Interviewer: The target is a PilT protein domain protein from the TACK group.

Target sequence: MARYVIDASSIIEVVMRLREDAISFLEECVSADLVLYEIGNFLWKTRYSELLEPFRHVLEFIPLESVGLNHEVLKIANDERLTYYDAVYLYLSRRRGLQLISEDNDLVRRGAITVQQALGK

Starting minibinder: MKSIKEQAEEILRENPEAREVYEEIKSNLKNATTRERVKGSKLVAYRMREEFPDSISEEDVEIIEEAFKN

In silico complex, binder last:
């Protein structure tokens, strides 16, 4: 059973910082399918094509939920004054009753914890 | 009382090769949204740890990372 919802910023942190321990942490997480596009765009913008296969490999260990265009996500975005992208992860966290992990201050202000915080507990 | 950005600037001024890496990533993320800066900051920290382990301490990496993110 998953313990966390994790967003793209924290998946990047896990991969960059935890190395061989990344998979054991990520096996406790779920995320939204949006995360694939966020990571793909990040690799494209930073010109880090060689990291595609490493990221693809670790993402296989994270169950991804299809969220898409969703009335409740838009309501959260409007009510909380978040981007739709942020609201997707907050929506999933609330729907599943799971702690959200994110490196984004906008989500931390709404109850997310960072990877380091999750590990220090 | 030095801000995180001022502290990062001092570190990068003393480490010109690290500054080059920092500026490369920043340039690739030109006009970055907050979301893009957050992701980019993790890459910056990774590069600093891998390429400059003897000249940039973990404390200094964290300062650079926070400055990039914000």
């Amino acid at each position: 059973m998953a313990r966390y919802v994790i967003d793209a910023s924290s998946i990047i942190e896990v991969v960059m910082r935890l190395r061989e321990d990344a998979i054991s942490f990520l096996e406790e997480c779920v995320s939204a399918d949006l995360v694939l596009y966020e990571i793909g765009n990040f690799l494209w913008k930073t010109r880090y094509s060689e990291l595609l296969e490493p990221f693809r490999h670790v993402l296989e260990f994270i169950p991804l939920e299809s969220v898409g265009l969703n009335h409740e996500v838009l309501k959260i975005a409007n009510d909380e004054r978040l981007t739709y992208y942020d609201a997707v992860y907050l929506y999933l966290s609330r729907r599943r009753g799971l702690q959200l992990i994110s490196e984004d201050n906008d989500l931390v202000r709404r109850g997310a914890i960072t990877v380091q915080q999750a590990l220090g507990k | 009382m030095k801000s995180i950005k001022e502290q990062a600037e001092e570190i990068l001024r003393e480490n010109p090769e690290a500054r080059e890496v920092y500026e490369e990533i920043k340039s690739n993320l030109k006009n970055a949204t907050t979301r893009e800066r957050v992701k980019g900051s993790k890459l910056v920290a990774y590069r600093m740890r891998e390429e400059f382990p003897d000249s940039i301490s973990e404390e200094d990496v964290e300062i650079i990372e926070e400055a990039f993110k914000n």

All structures and binding changes here are computed predictions, not measurements.

The first round swaps binder Arg35 for isoleucine. What happens?

Designer: Arg35 forms salt bridges with target Glu38 and Asp86 and rests against Tyr85. Arg35Ile is predicted to impair binding severely, leaving no reliable bound arrangement. That acidic patch probably needs a long, positive side chain.

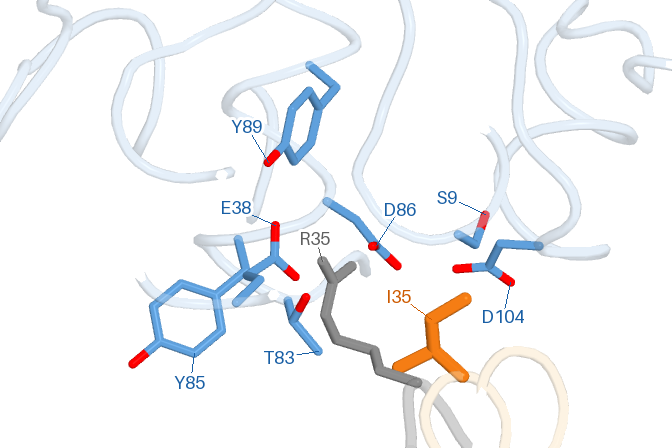
Arg35Ile near target Glu38, Tyr85 and Asp86, with the old side chain gray, the new one orange and target residues blue. In every panel, a dashed line is a polar contact in that particular model; a bond that most other predictions lack is treated as absent in the text.

Interviewer: What about Lys30Glu with Leu43Phe?

Designer: Binder Lys30, in a loop, grazes target Lys45, while Leu43 lies against the target's Phe42, Thr46 and Tyr48. The calculation disfavors the pair. The new ring reaches target Met16 and Leu51 but leaves Thr46. Its bulk may shift the fit, though either swap could be responsible.

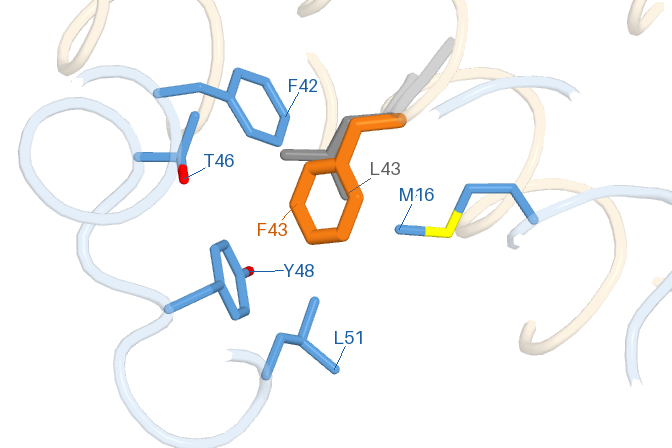
Leu43Phe among target Met16, Phe42, Thr46, Tyr48 and Leu51.

Interviewer: And Glu36Gln?

Designer: Binder Glu36 pairs with target Lys45. Predicted binding is essentially unchanged. Glutamine only brushes target Asn41 and Lys45, so the salt bridge seems dispensable. The starting design remains the current lead.

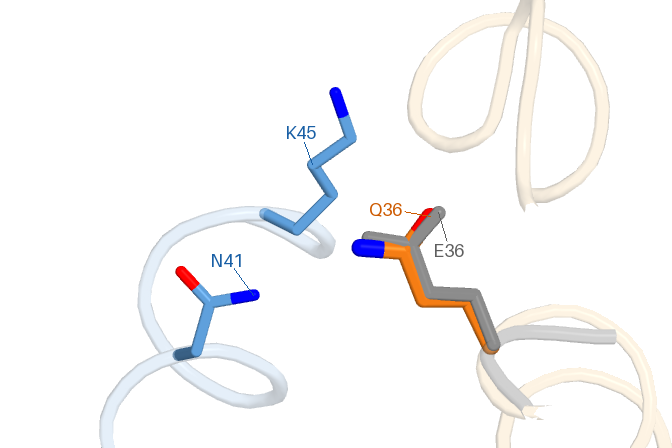
Glu36Gln beside target Asn41 and Lys45.

Interviewer: How does Gly40Leu fare?

Designer: Gly40, in the binder's third helix, lightly touches target Phe42. The swap is strongly disfavored by the calculation, and the binder cannot be placed with confidence. There is probably no room for leucine where the helix approaches the target.

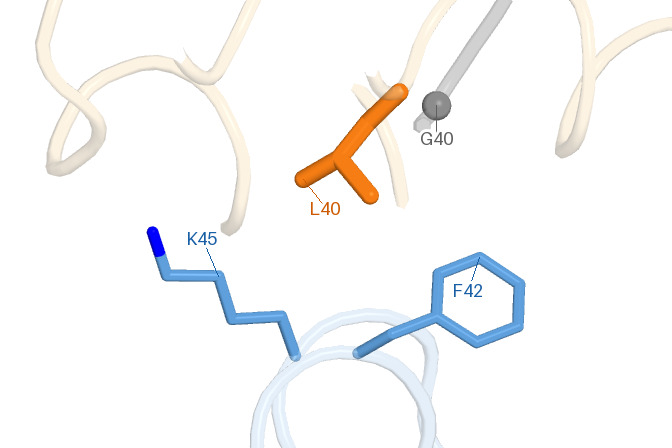
Gly40Leu beside target Phe42 and Lys45.

Interviewer: Next, Lys39Tyr with Lys69His?

Designer: Binder Lys39 lies along target Ser9, Ile12 and Phe42 and pairs with Glu38. Binder Lys69 hydrogen-bonds to the backbone of target Glu103. Together the swaps are predicted to impair binding. Tyrosine adds target Ala8 and replaces the salt bridge with a hydrogen bond, while histidine merely skims target Asn105. The rigid ring or the lost backbone bond could explain it.

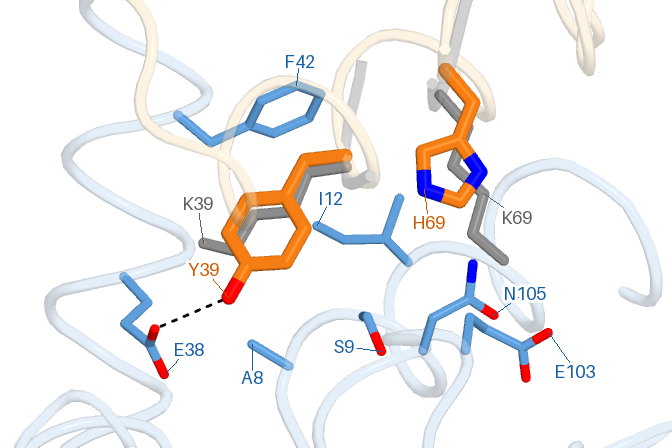
Lys39Tyr and Lys69His with target Ile12, Glu38, Phe42, Glu103 and Asn105.

Interviewer: What does Val38Arg do?

Designer: Binder Val38 sits against target Glu103 and Asp104. The calculation heavily disfavors arginine and yields no dependable complex. Although the charges are complementary, the space beside this acidic loop may suit only a compact side chain.

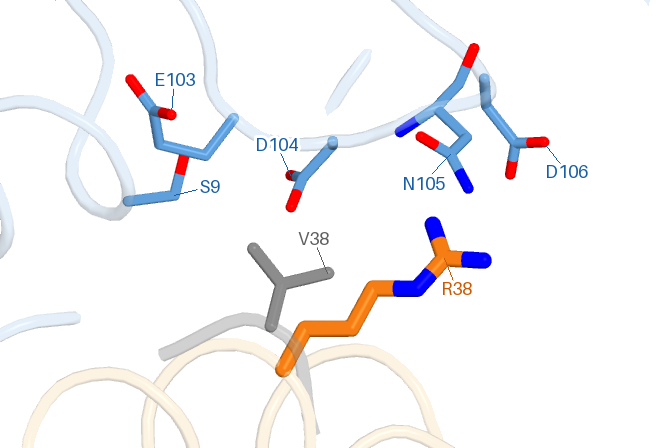
Val38Arg near target Glu103, Asp104 and Asp106.

Interviewer: And Lys42Asn with Tyr46Leu?

Designer: Binder Lys42 contacts target Ile12 and bridges Glu13 and Glu103, while binder Tyr46 covers target Met16. This pair is predicted to impair binding greatly, with no credible docking. Asparagine is short and neutral, and leucine offers less surface than a ring, but their effects cannot be separated.

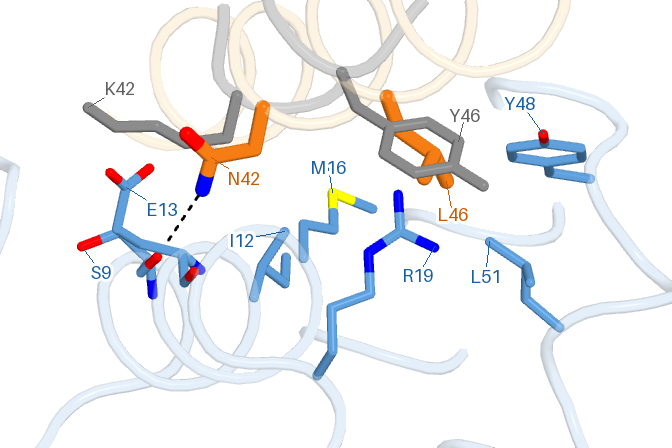
Lys42Asn and Tyr46Leu near target Ile12, Glu13 and Met16.

Interviewer: How about Val38Tyr with Lys39Arg?

Designer: The valine meets the target's acidic loop, and the lysine reaches target Glu38. The combination is disfavored by the calculation. Tyrosine finds no stable partner. The new arginine pairs with target Glu38 and Asp104, while binder Arg35 gains Asp104 but loses Glu38 and Tyr85. The two arginines may compete, or the missing valine packing may matter.

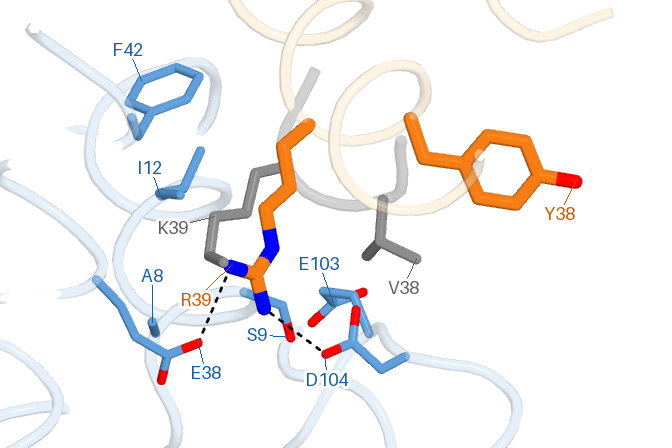
Val38Tyr and Lys39Arg with target Glu38, Phe42, Glu103 and Asp104.

Interviewer: What comes of Leu29Val with Arg49Glu?

Designer: Binder Leu29 leans on target Lys45 and Thr46, and binder Arg49 sits against the like-charged target Arg17. The round is predicted to impair binding sharply, and no trustworthy complex emerges. Glutamate should relieve the repulsion, so the shorter valine is a plausible culprit, but that is unproven.

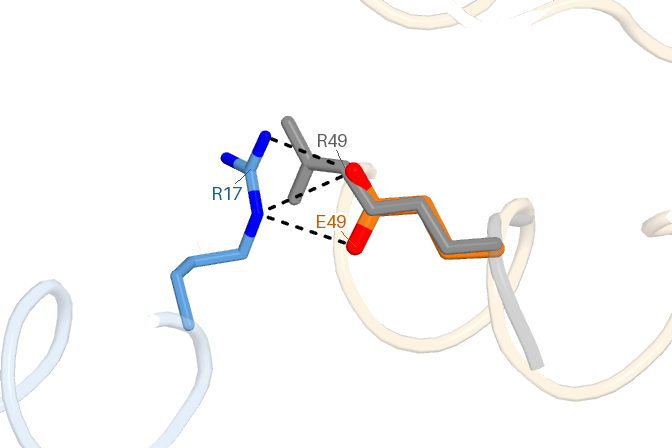
Arg49Glu beside target Arg17.

Interviewer: And Val38Lys?

Designer: This again replaces the valine against target Glu103 and Asp104. It is strongly disfavored by the calculation, with the binder's position left uncertain. Alongside arginine and tyrosine, it suggests that size matters more than charge here.

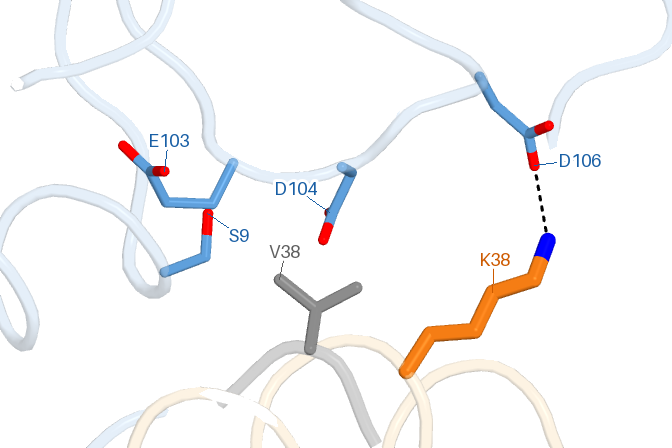
Val38Lys near target Ser9, Glu103, Asp104 and Asp106.

Interviewer: What about Tyr46Trp?

Designer: Binder Tyr46 rests on target Met16. Tryptophan is predicted to improve binding, and this variant becomes the current lead. The larger ring keeps Met16 and reaches target Leu51, probably covering more of that hydrophobic patch. Binder Asn28 also gains contact with target Thr46.

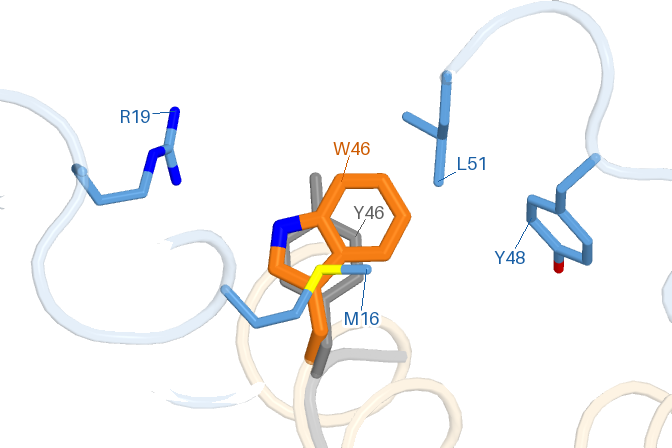
Tyr46Trp among target Met16, Arg19, Tyr48 and Leu51.

Interviewer: On that background, Lys26Ala with Lys39Met?

Designer: Binder Lys26 has no lasting target contact, while Lys39 runs past target Ile12 and Phe42 to Glu38. The calculation favors the pair, and both swaps join the current lead. Methionine gives up the salt bridge but adds packing with target Ala8 and Ile39, and binder Arg35 gains target Asp7 and Tyr89. A flexible, nonpolar chain plausibly suits this pocket, though the helix-friendly alanine may contribute.

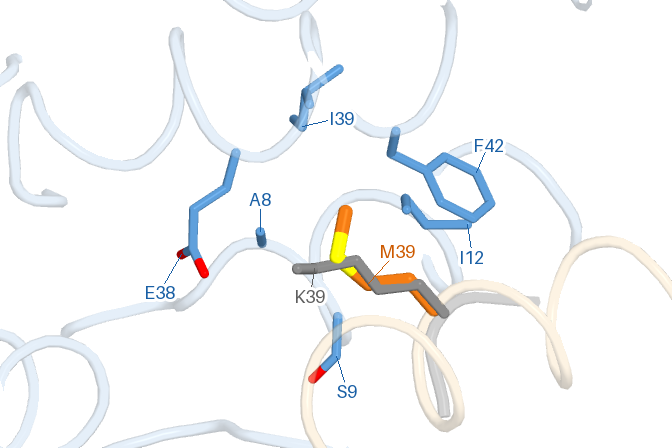
Lys39Met among target Ala8, Ser9, Ile12, Glu38, Ile39 and Phe42.

Interviewer: How does Leu29Glu fare?

Designer: Binder Leu29 now nestles against target Phe42, Lys45 and Thr46. The swap is predicted to impair binding severely. Glutamate hardly reaches Lys45 and Thr46, and neighboring binder Asn28 loses its hold on Thr46. This spot seems to need nonpolar packing despite the nearby positive charge.

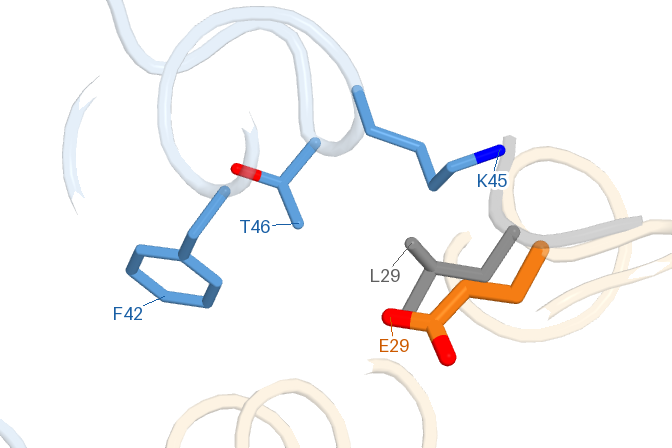
Leu29Glu beside target Phe42, Lys45 and Thr46.

Interviewer: And Glu36Lys?

Designer: In the current lead, Glu36 hydrogen-bonds to target Asn41 and pairs with Lys45. Lysine is disfavored by the calculation. It only grazes target Asn41 and Phe42, and binder Leu29 loses Phe42. Since neutral glutamine is tolerated in the starting design, repulsion from target Lys45 is a likely cause.

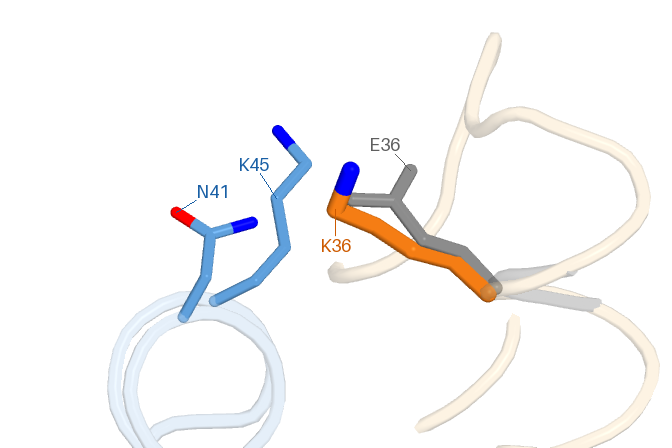
Glu36Lys beside target Asn41 and Lys45.

Interviewer: What does Glu66His do?

Designer: Glu66, in the binder's fourth helix, just brushes target Asn105. The calculation is indifferent, so the swap is not kept. Histidine makes no persistent contact, which suggests a peripheral position.

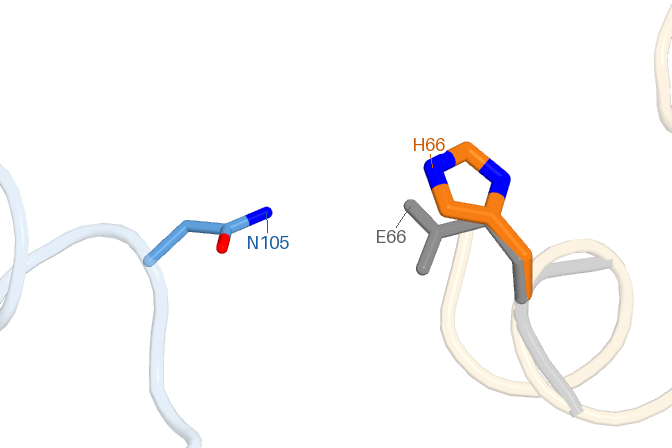
Glu66His near target Asn105.

Interviewer: How about Thr34Arg with Leu43Val?

Designer: Binder Thr34 skims target Asp104 and Asp106, and Leu43 contacts the target's Phe42, Thr46 and Tyr48. Predicted binding stays about level, and the current lead stands. Arginine forms salt bridges with both aspartates, while valine loses Thr46. A gain and a loss may cancel, or both may matter little.

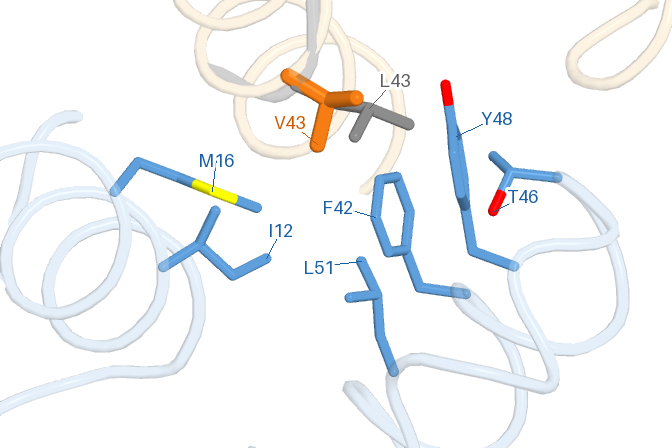
Leu43Val near target Phe42, Thr46 and Tyr48.

Interviewer: And Met39Leu with Arg47Phe?

Designer: Binder Met39 fills the pocket around target Ile12, Ile39 and Phe42, while binder Arg47 lies against target Tyr48 and hydrogen-bonds to it. The calculation strongly disfavors the pair, giving no convincing bound structure. Branched leucine may fit poorly, and phenylalanine cannot make that hydrogen bond, so either could be the cause.

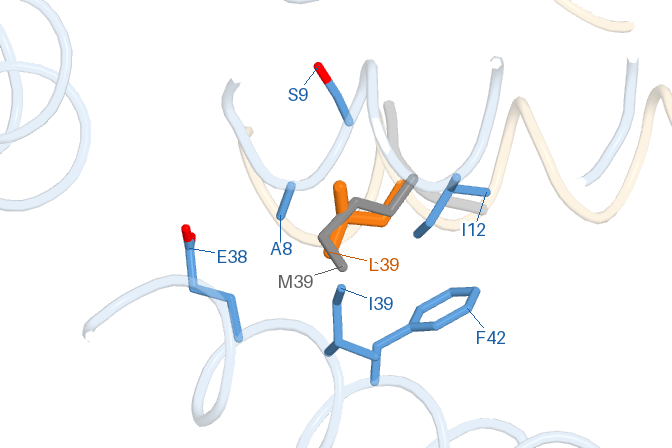
Met39Leu among target Ala8, Ile12, Ile39 and Phe42.

Interviewer: Which design comes out best?

Designer: The one carrying Lys26Ala, Lys39Met and Tyr46Trp. Together these are predicted to improve binding greatly over the start, with a confidently modelled interface.

Final sequence: MKSIKEQAEEILRENPEAREVYEEIASNLKNATTRERVMGSKLVAWRMREEFPDSISEEDVEIIEEAFKN

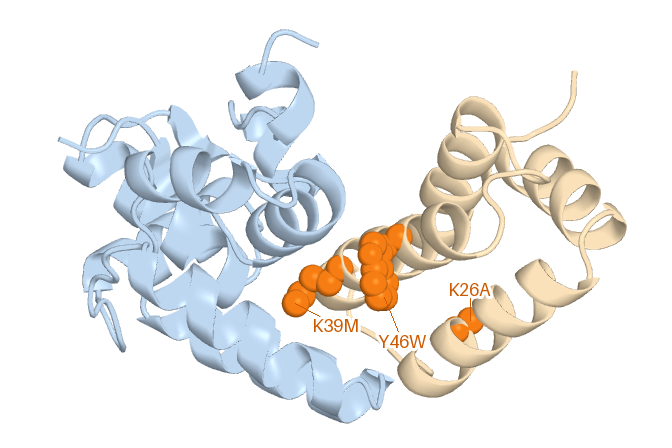
The final complex, with the target pale blue, the binder pale orange and the side chains from Lys26Ala, Lys39Met and Tyr46Trp as orange spheres.

Interviewer: What does this target want from a binder?

Designer: The predictions favor an interface carried by the binder's third helix, combining positive charges with nonpolar packing. Binder Arg35 engages the target's Asp7, Glu38, Asp86 and Asp104, and binder Lys42 spans target Glu13 and Glu103. For packing, they favor compact valine at binder position 38, a large aromatic at 46 over target Met16, and flexible methionine at 39, though evidence for 39 and 42 comes only from paired swaps. A moderate aliphatic residue appears to suit position 43, and binder Leu29 adds support from the second helix against target Phe42, Lys45 and Thr46.

On the binder, the predictions argue against removing Arg35, adding bulk at 38 or 40, and placing a negative charge at 29 or a positive one at 36. An opposite charge on the nearby target surface is not enough to justify a swap that disrupts the modelled packing.